The starting design is an 86-residue minibinder that rests two of its helices against a largely acidic patch of strands and loops on GrpE, a heat shock protein from Actinomycetes.

Target sequence: MTTSPRPSGPGAPAPDERVTGPVTLPARQAADPGGDRAALVALCIDLADRLRTAAPGLRARAHRGLAEVGVVPIEPDGHPFDRTRHDAVDREPTTDPARDRTVASTERTGYADRGRVLRRPEVVVYALETTDEHRD

Starting binder: SEPQLKFFTPEQREKYERLPELQRPRLRHLYRRIDERFRERGLPEEDFRRFMYETIRKIFKRLITDDEDFYQAIKEALAELKRRFP

A model of the two together, with the target as the first chain:
């Protein structure tokens, strides 16, 4: 079982040359291309998380690279919330019944690797409120 | 993959391991919001660590009995973040 390296701190300024962050793969028994791939995928996902708000263009390029190896993002904004596929982390009040229990935003992107879910997205879910909850 | 864990005592890690699966994403979300705010405001790393330790301690001192209690604890922590580091 290969664990992802821990991501470095908050997003760095534009790099001078190349990504040289402290990426240390665990020692392996024999050559394990599947374990190495999984570790690099996990690192790229962690980096994409760090780029989410600071560098959307770079994040999009990272997603294209991940797609080339079969890893695709899961961002279910606007779809019905599904407890078995999504992790709710917050609620957004709404008076629009059509929005109730739909995904308002994705706070942490989920990913699937060639059809296998690596992690579920963390989402904000609309919750229908009465007009009384809008009064201060 | 769970960077918030380095702020837990061994006792808190045991409590975390017993949390329902739904609760863990909420702690990750809280960590992410704190990290983003400190980073966006250029606040010192030592202040980040101090606030994280205080926040984690406060959450785990509560008798969280259901999902709504846990959600309220998270909301209170986010409100305190906004109040102290506007």
């Amino acid at each position: 079982m290969t664990t992802s390296p821990r991501p470095s701190g908050p997003g760095a300024p534009a790099p001078d040359e190349r990504v040289t962050g402290p990426v240390t793969l665990p020692a392996r028994q024999a050559a394990d291309p599947g374990g190495d791939r999984a570790a690099l995928v996990a690192l790229c996902i962690d980096l994409a998380d760090r780029l989410r708000t600071a560098a959307p263009g770079l994040r999009a390029r990272a997603h294209r690279g991940l797609a080339e190896v079969g890893v695709v993002p899961i961002e279910p904004d606007g779809h019905p919330f599904d407890r078995t596929r999504h992790d709710a982390v917050d609620r957004e009040p709404t008076t629009d019944p059509a929005r109730d229990r739909t995904v308002a935003s994705t706070e942490r992107t989920g990913y699937a690797d060639r059809g296998r879910v690596l992690r579920r997205p963390e989402v904000v879910v609309y919750a229908l409120e009465t007009t009384d909850e809008h009064r201060d | 993959s769970e960077p918030q864990l380095k702020f837990f005592t061994p006792e808190q890690r045991e409590k975390y391991e017993r949390l329902p699966e739904l609760q863990r994403p909420r702690l990750r979300h809280l960590y992410r919001r704190i990290d983003e705010r400190f980073r966006e405001r250029g606040l010192p790393e030592e202040d980040f660590r101090r606030f994280m330790y205080e926040t984690i301690r406060k959450i785990f001192k509560r008798l969280i009995t259901d999902d709504e209690d846990f959600y309220q604890a998270i909301k209170e922590a986010l409100a305190e973040l906004k109040r102290r580091f506007p």

The binder's third helix supplies most of the interface through Glu21, Pro25, Arg26, Arg28, His29 and Arg32. From its fifth helix, Glu68 and Tyr71 reach target Asp90 and Arg91. All structures and binding changes here are computed, and none has been checked by experiment. Every mutation is in the binder, and each mutant is compared with its parent, the best design so far.

What do Pro25Tyr and Asp35Trp, both in the third helix, do together?

Prediction: They are expected to reduce affinity. Pro25 lies against target Asp87 and Glu122, Asp35 has no lasting contact, and the mutant cannot be placed reliably on GrpE. Tyrosine may crowd the interface, but either mutation could be responsible.

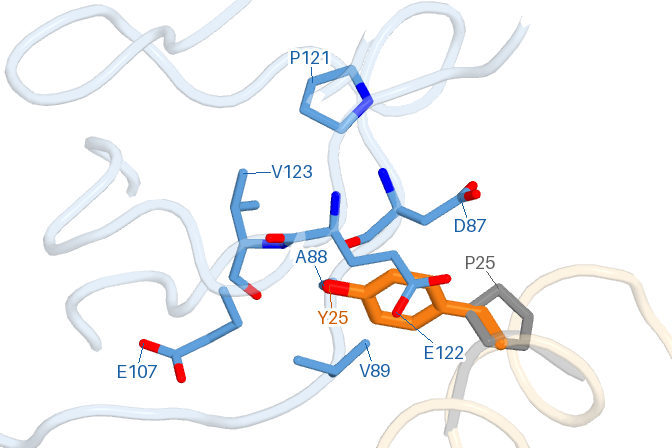
Pro25Tyr near target Asp87 and Glu122, with the old side chain gray, the new one orange and target residues blue. Each close-up shows one of several predicted models, with close polar atoms joined by dashes; only those that persist from model to model count as bonds in the text.

How does the loop mutation Arg62Ala fare?

Prediction: It is predicted to be neutral, and the parent is kept. The modelled pose differs, but neither side chain steadily engages the target, which may explain why the charge is dispensable.

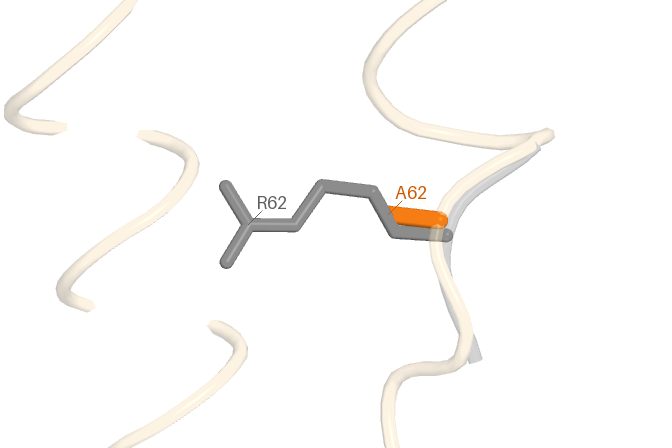
Arg62Ala, with no target residue near enough to be drawn.

What follows from reversing a charge with Arg32Glu?

Prediction: The reversal is predicted to destabilize the complex. Arg32 forms a salt bridge with target Glu122 while lying against the like-charged target Arg108. The mutant has no dependable pose, plausibly because glutamate repels the former acidic partner.

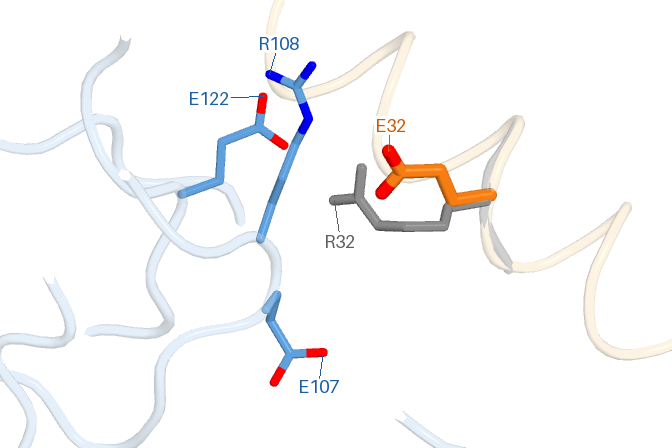
Arg32Glu beside target Glu107, Arg108 and Glu122.

What does Tyr71Leu do in the fifth helix?

Prediction: It is computed to be unfavorable. Tyr71 rests on target Asp90 and Arg91 and hydrogen-bonds to the aspartate. Leucine has neither ring nor hydroxyl, which may be why the binder's placement becomes uncertain.

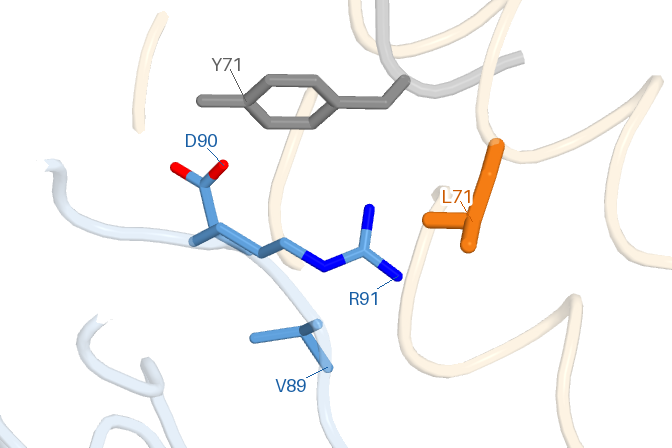
Tyr71Leu beside target Val89, Asp90 and Arg91.

And Tyr71Arg, at the same position?

Prediction: This too is a predicted loss, with no well-defined binding mode. Arginine could in principle pair with target Asp90, but it would also approach target Arg91. A neutral, hydrogen-bonding ring seems to suit these mixed charges better.

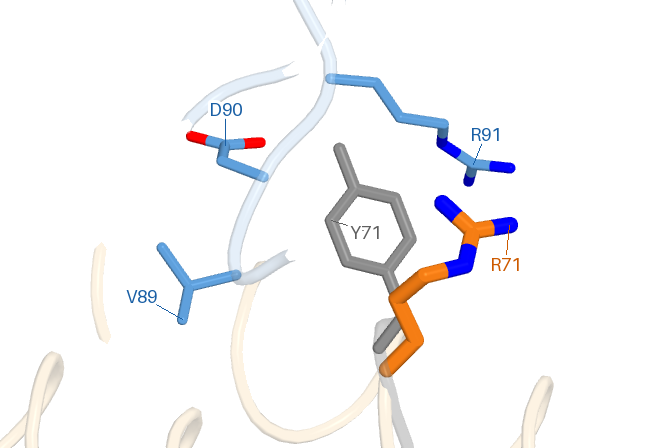
Tyr71Arg beside target Val89, Asp90 and Arg91.

What happens when Arg28Leu and Arg39His remove arginines from the third helix?

Prediction: The pair is predicted to be deleterious. Arg28 pairs with target Glu122, close to target Arg108, whereas Arg39 has no regular partner. The mutant's pose is unresolved, and losing the salt bridge is a likely, though unisolated, cause.

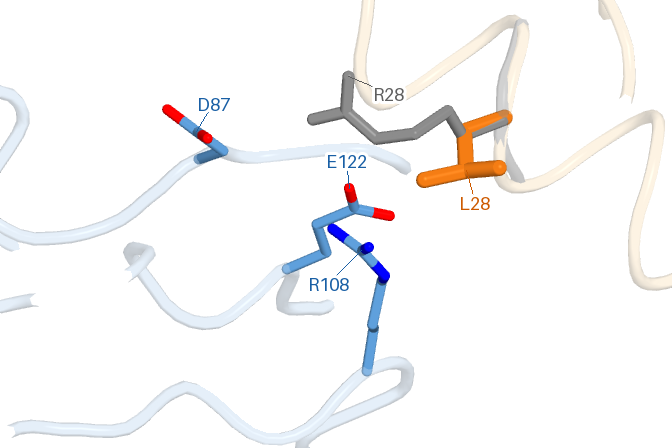
Arg28Leu near target Asp87, Arg108 and Glu122.

How does Asp35Arg affect the complex?

Prediction: It is expected to reduce affinity. Asp35 makes no persistent contact and the mutant cannot be positioned with confidence, so the contacts do not explain this result.

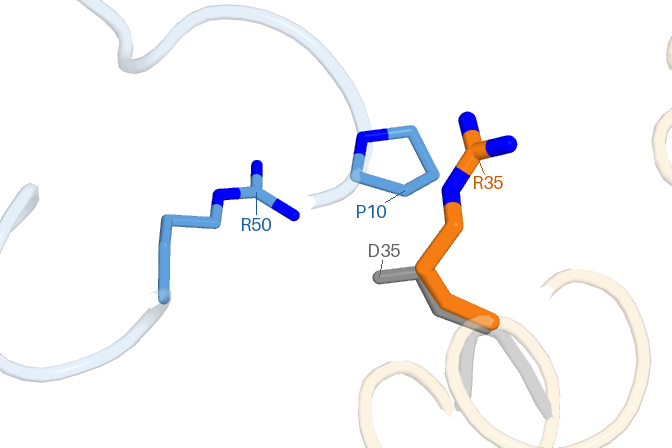
Asp35Arg with target Pro10 and Arg50.

What about Glu2Arg, in a loop, combined with Glu21Arg?

Prediction: The combination is computed to be unfavorable. Glu2 has no steady partner, but Glu21 forms a salt bridge with target Arg120. Turning that attraction into repulsion could account for the mutant's uncertain placement, although the mutations are not tested separately.

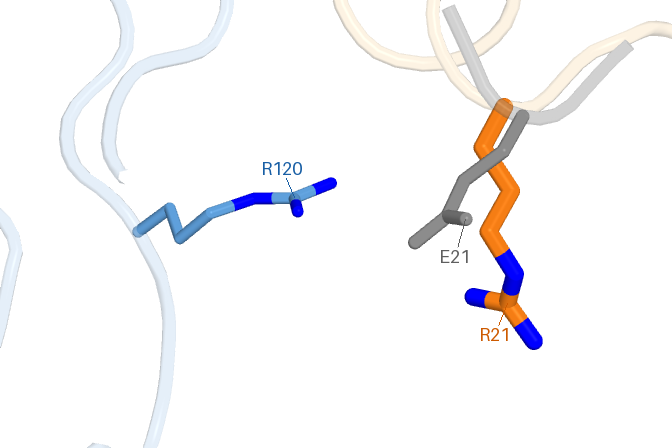
Glu21Arg near target Arg120.

What comes of Pro25Ala together with Arg57Asp, in the fourth helix?

Prediction: They are predicted to stabilize the complex greatly, and this mutant becomes the parent. Ala25 keeps proline's contact with target Glu122 but leaves target Asp87, while position 57 has no stable contact before or after. The pose shifts: binder His29 now touches and hydrogen-bonds to target Asp90, and binder Tyr71 gains a hydrogen bond to the backbone of target Arg91. Small, helix-friendly alanine may permit this settling, though the charge change at 57 could also contribute.

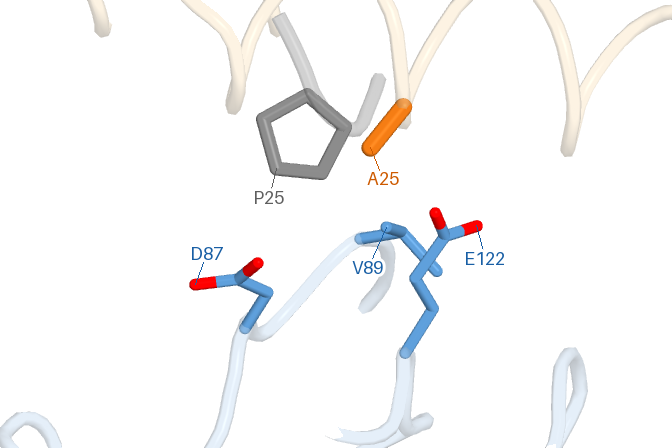
Pro25Ala beside target Asp87, Val89 and Glu122.

How do the neighboring mutations Ala25Lys and Arg26Phe fare?

Prediction: They bring a large predicted loss. In the parent, Ala25 meets target Glu122, and Arg26 lies on target Val89 and hydrogen-bonds to the backbone of target Ala88. No reliable pose remains. Phenylalanine's side chain cannot make that bond, and lysine may be too long for its site.

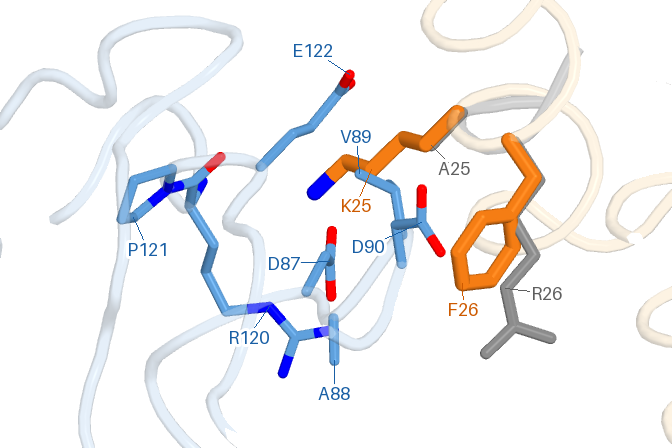
Ala25Lys and Arg26Phe near target Asp87, Ala88, Val89 and Glu122.

What is the effect of trading an acid for a hydrophobe with Glu68Leu?

Prediction: Affinity is expected to fall. Glu68 forms a salt bridge with target Arg91, whereas leucine finds no lasting partner. Binder Arg26 also loses its hydrogen bond to target Ala88, and binder Tyr71 its packing against target Asp90, suggesting that the bridge steadies nearby contacts.

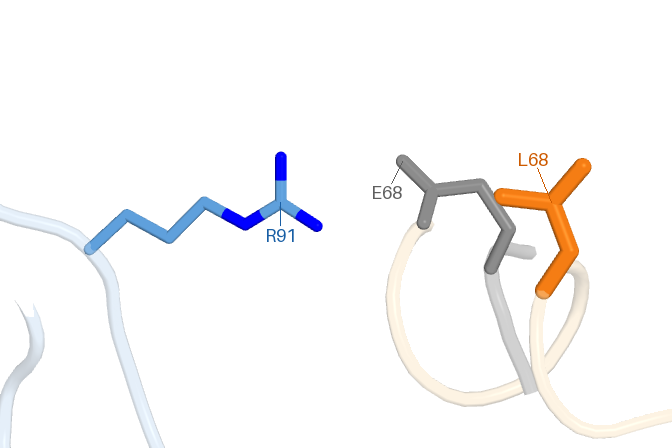
Glu68Leu near target Arg91.

What do Ser1Arg and Arg32Glu do on this parent?

Prediction: They are predicted to be strongly deleterious. Ser1 only grazes target Asp46 and Arg50, while Arg32 leans on target Glu107 and pairs with target Glu122. The mutant lacks a trustworthy pose. Glutamate among these acids is the likelier cause, since Arg32Glu alone is a predicted loss in the starting design.

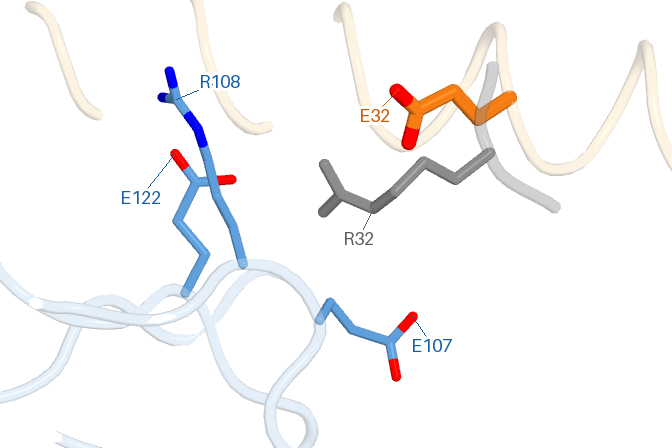
Arg32Glu with target Glu107, Arg108 and Glu122.

What happens with Ala25Arg plus Lys58Arg, in the fourth helix?

Prediction: The pair is computed to be highly unfavorable. The binder sits differently, and position 25 leaves target Glu122 to form a salt bridge with target Glu107, near the like-charged target Arg52. Position 58 remains unengaged. Arginine may not fit where alanine does, and a new salt bridge need not compensate for a displaced interface.

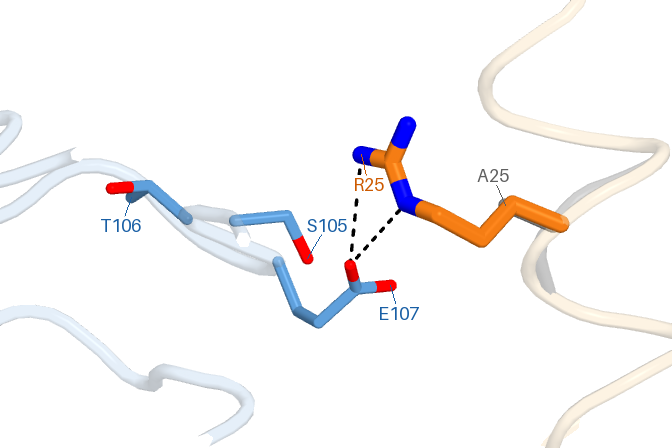
Ala25Arg near target Ser105, Thr106 and Glu107.

How does the lysine pair Arg32Lys and Glu68Lys compare with the parent?

Prediction: It is predicted to destabilize the complex. Lys32 gives up arginine's bridge to target Glu122 and instead engages the side chain and backbone of target Glu107, close to target Arg52. Lys68 loses the bridge to target Arg91. That loss echoes Glu68Leu and may be enough, so lysine's own effect at 32 is unclear.

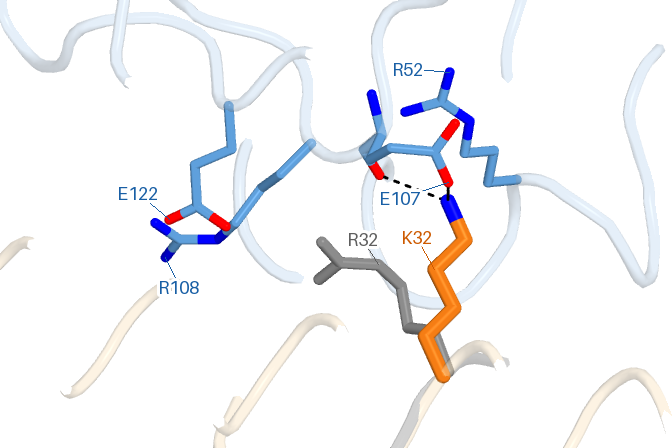
Arg32Lys among target Arg52, Glu107, Arg108 and Glu122.

What does exchanging rings with His29Tyr do?

Prediction: It is expected to enhance affinity, and the mutant becomes the parent. Like histidine, tyrosine contacts target Val89, Asp90 and Glu107 and hydrogen-bonds to the aspartate. Elsewhere, binder Lys75 gains a salt bridge with target Asp90, and binder Arg32 comes near target Arg52. The larger ring may adjust the fit so that the new attraction outweighs the new repulsion.

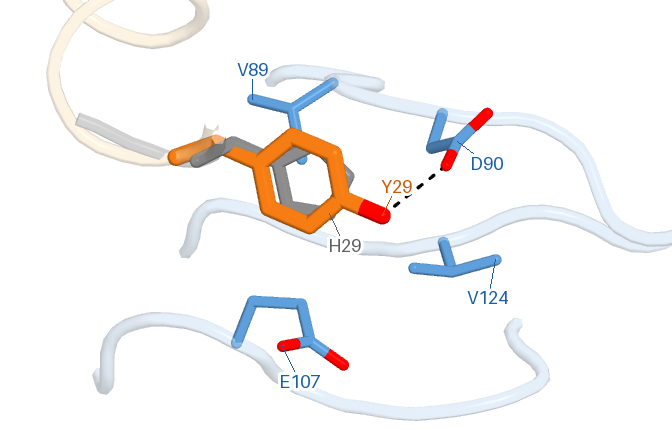
His29Tyr beside target Val89, Asp90, Glu107 and Val124.

What about Glu36Pro and Phe38Met, further along the third helix?

Prediction: A large loss is predicted. Glu36 only brushes target Arg52 and Phe38 has no consistent target contact, yet the mutant's placement is unreliable. Contacts explain little here; proline may break the helix, or methionine may disturb the binder's own packing.

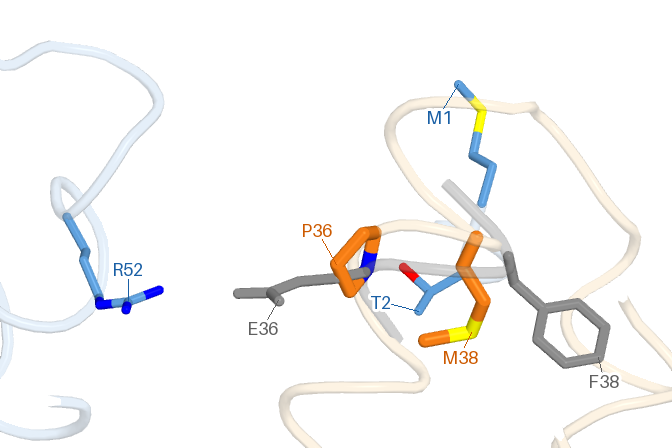
Glu36Pro and Phe38Met with target Met1, Thr2 and Arg52.

What results from Arg32Val?

Prediction: It is expected to reduce affinity sharply. In this parent, Arg32 lies along target Glu107 and hydrogen-bonds to its backbone. Valine would relieve repulsion from target Arg52, but no convincing pose emerges, probably because its short, nonpolar side chain cannot replace those contacts.

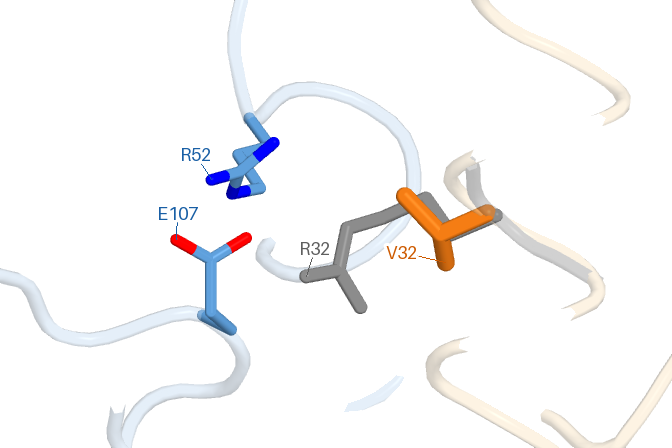
Arg32Val near target Arg52 and Glu107.

The best design overall carries Pro25Ala, His29Tyr and Arg57Asp. It is predicted to be far more favorable than the start, and its interface is modelled with confidence.

Final binder: SEPQLKFFTPEQREKYERLPELQRARLRYLYRRIDERFRERGLPEEDFRRFMYETIDKIFKRLITDDEDFYQAIKEALAELKRRFP

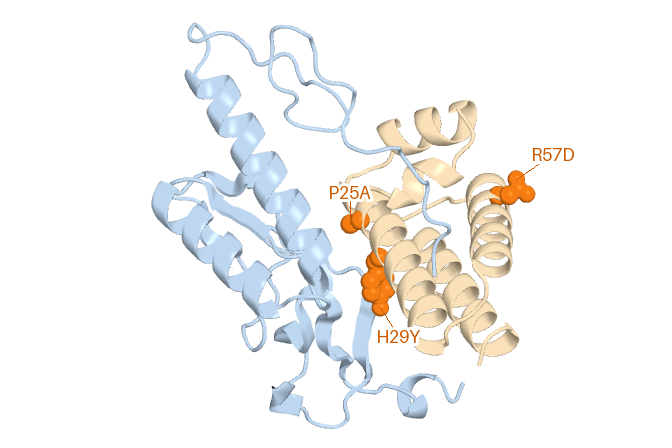
The final complex, with the target pale blue, the binder pale orange and the side chains that differ from the start as orange spheres.

Against this face of GrpE, the predictions favor hydrogen-bonding aromatic rings surrounded by well-placed charges. Tyrosines at binder positions 29 and 71 converge on target Asp90, which also forms salt bridges with binder Arg33 and Lys75. Arginines at binder positions 26, 28 and 32 reach the target's Ala88 backbone, Glu122 side chain and Glu107 backbone, respectively, although only Arg32 is tested alone. Binder position 68 favors an acid facing target Arg91, and position 25 appears to suit a small residue, on the evidence of paired mutations.

The predictions disfavor an acidic or short nonpolar residue at binder position 32, leucine or arginine at 71, and removal of the acid at 68. More tentatively, they argue against bulk at 25 and proline at 36. Positive charge appears useful where it has a specific partner, as adding it elsewhere, in Asp35Arg for example, can bring a predicted loss even against an acidic site.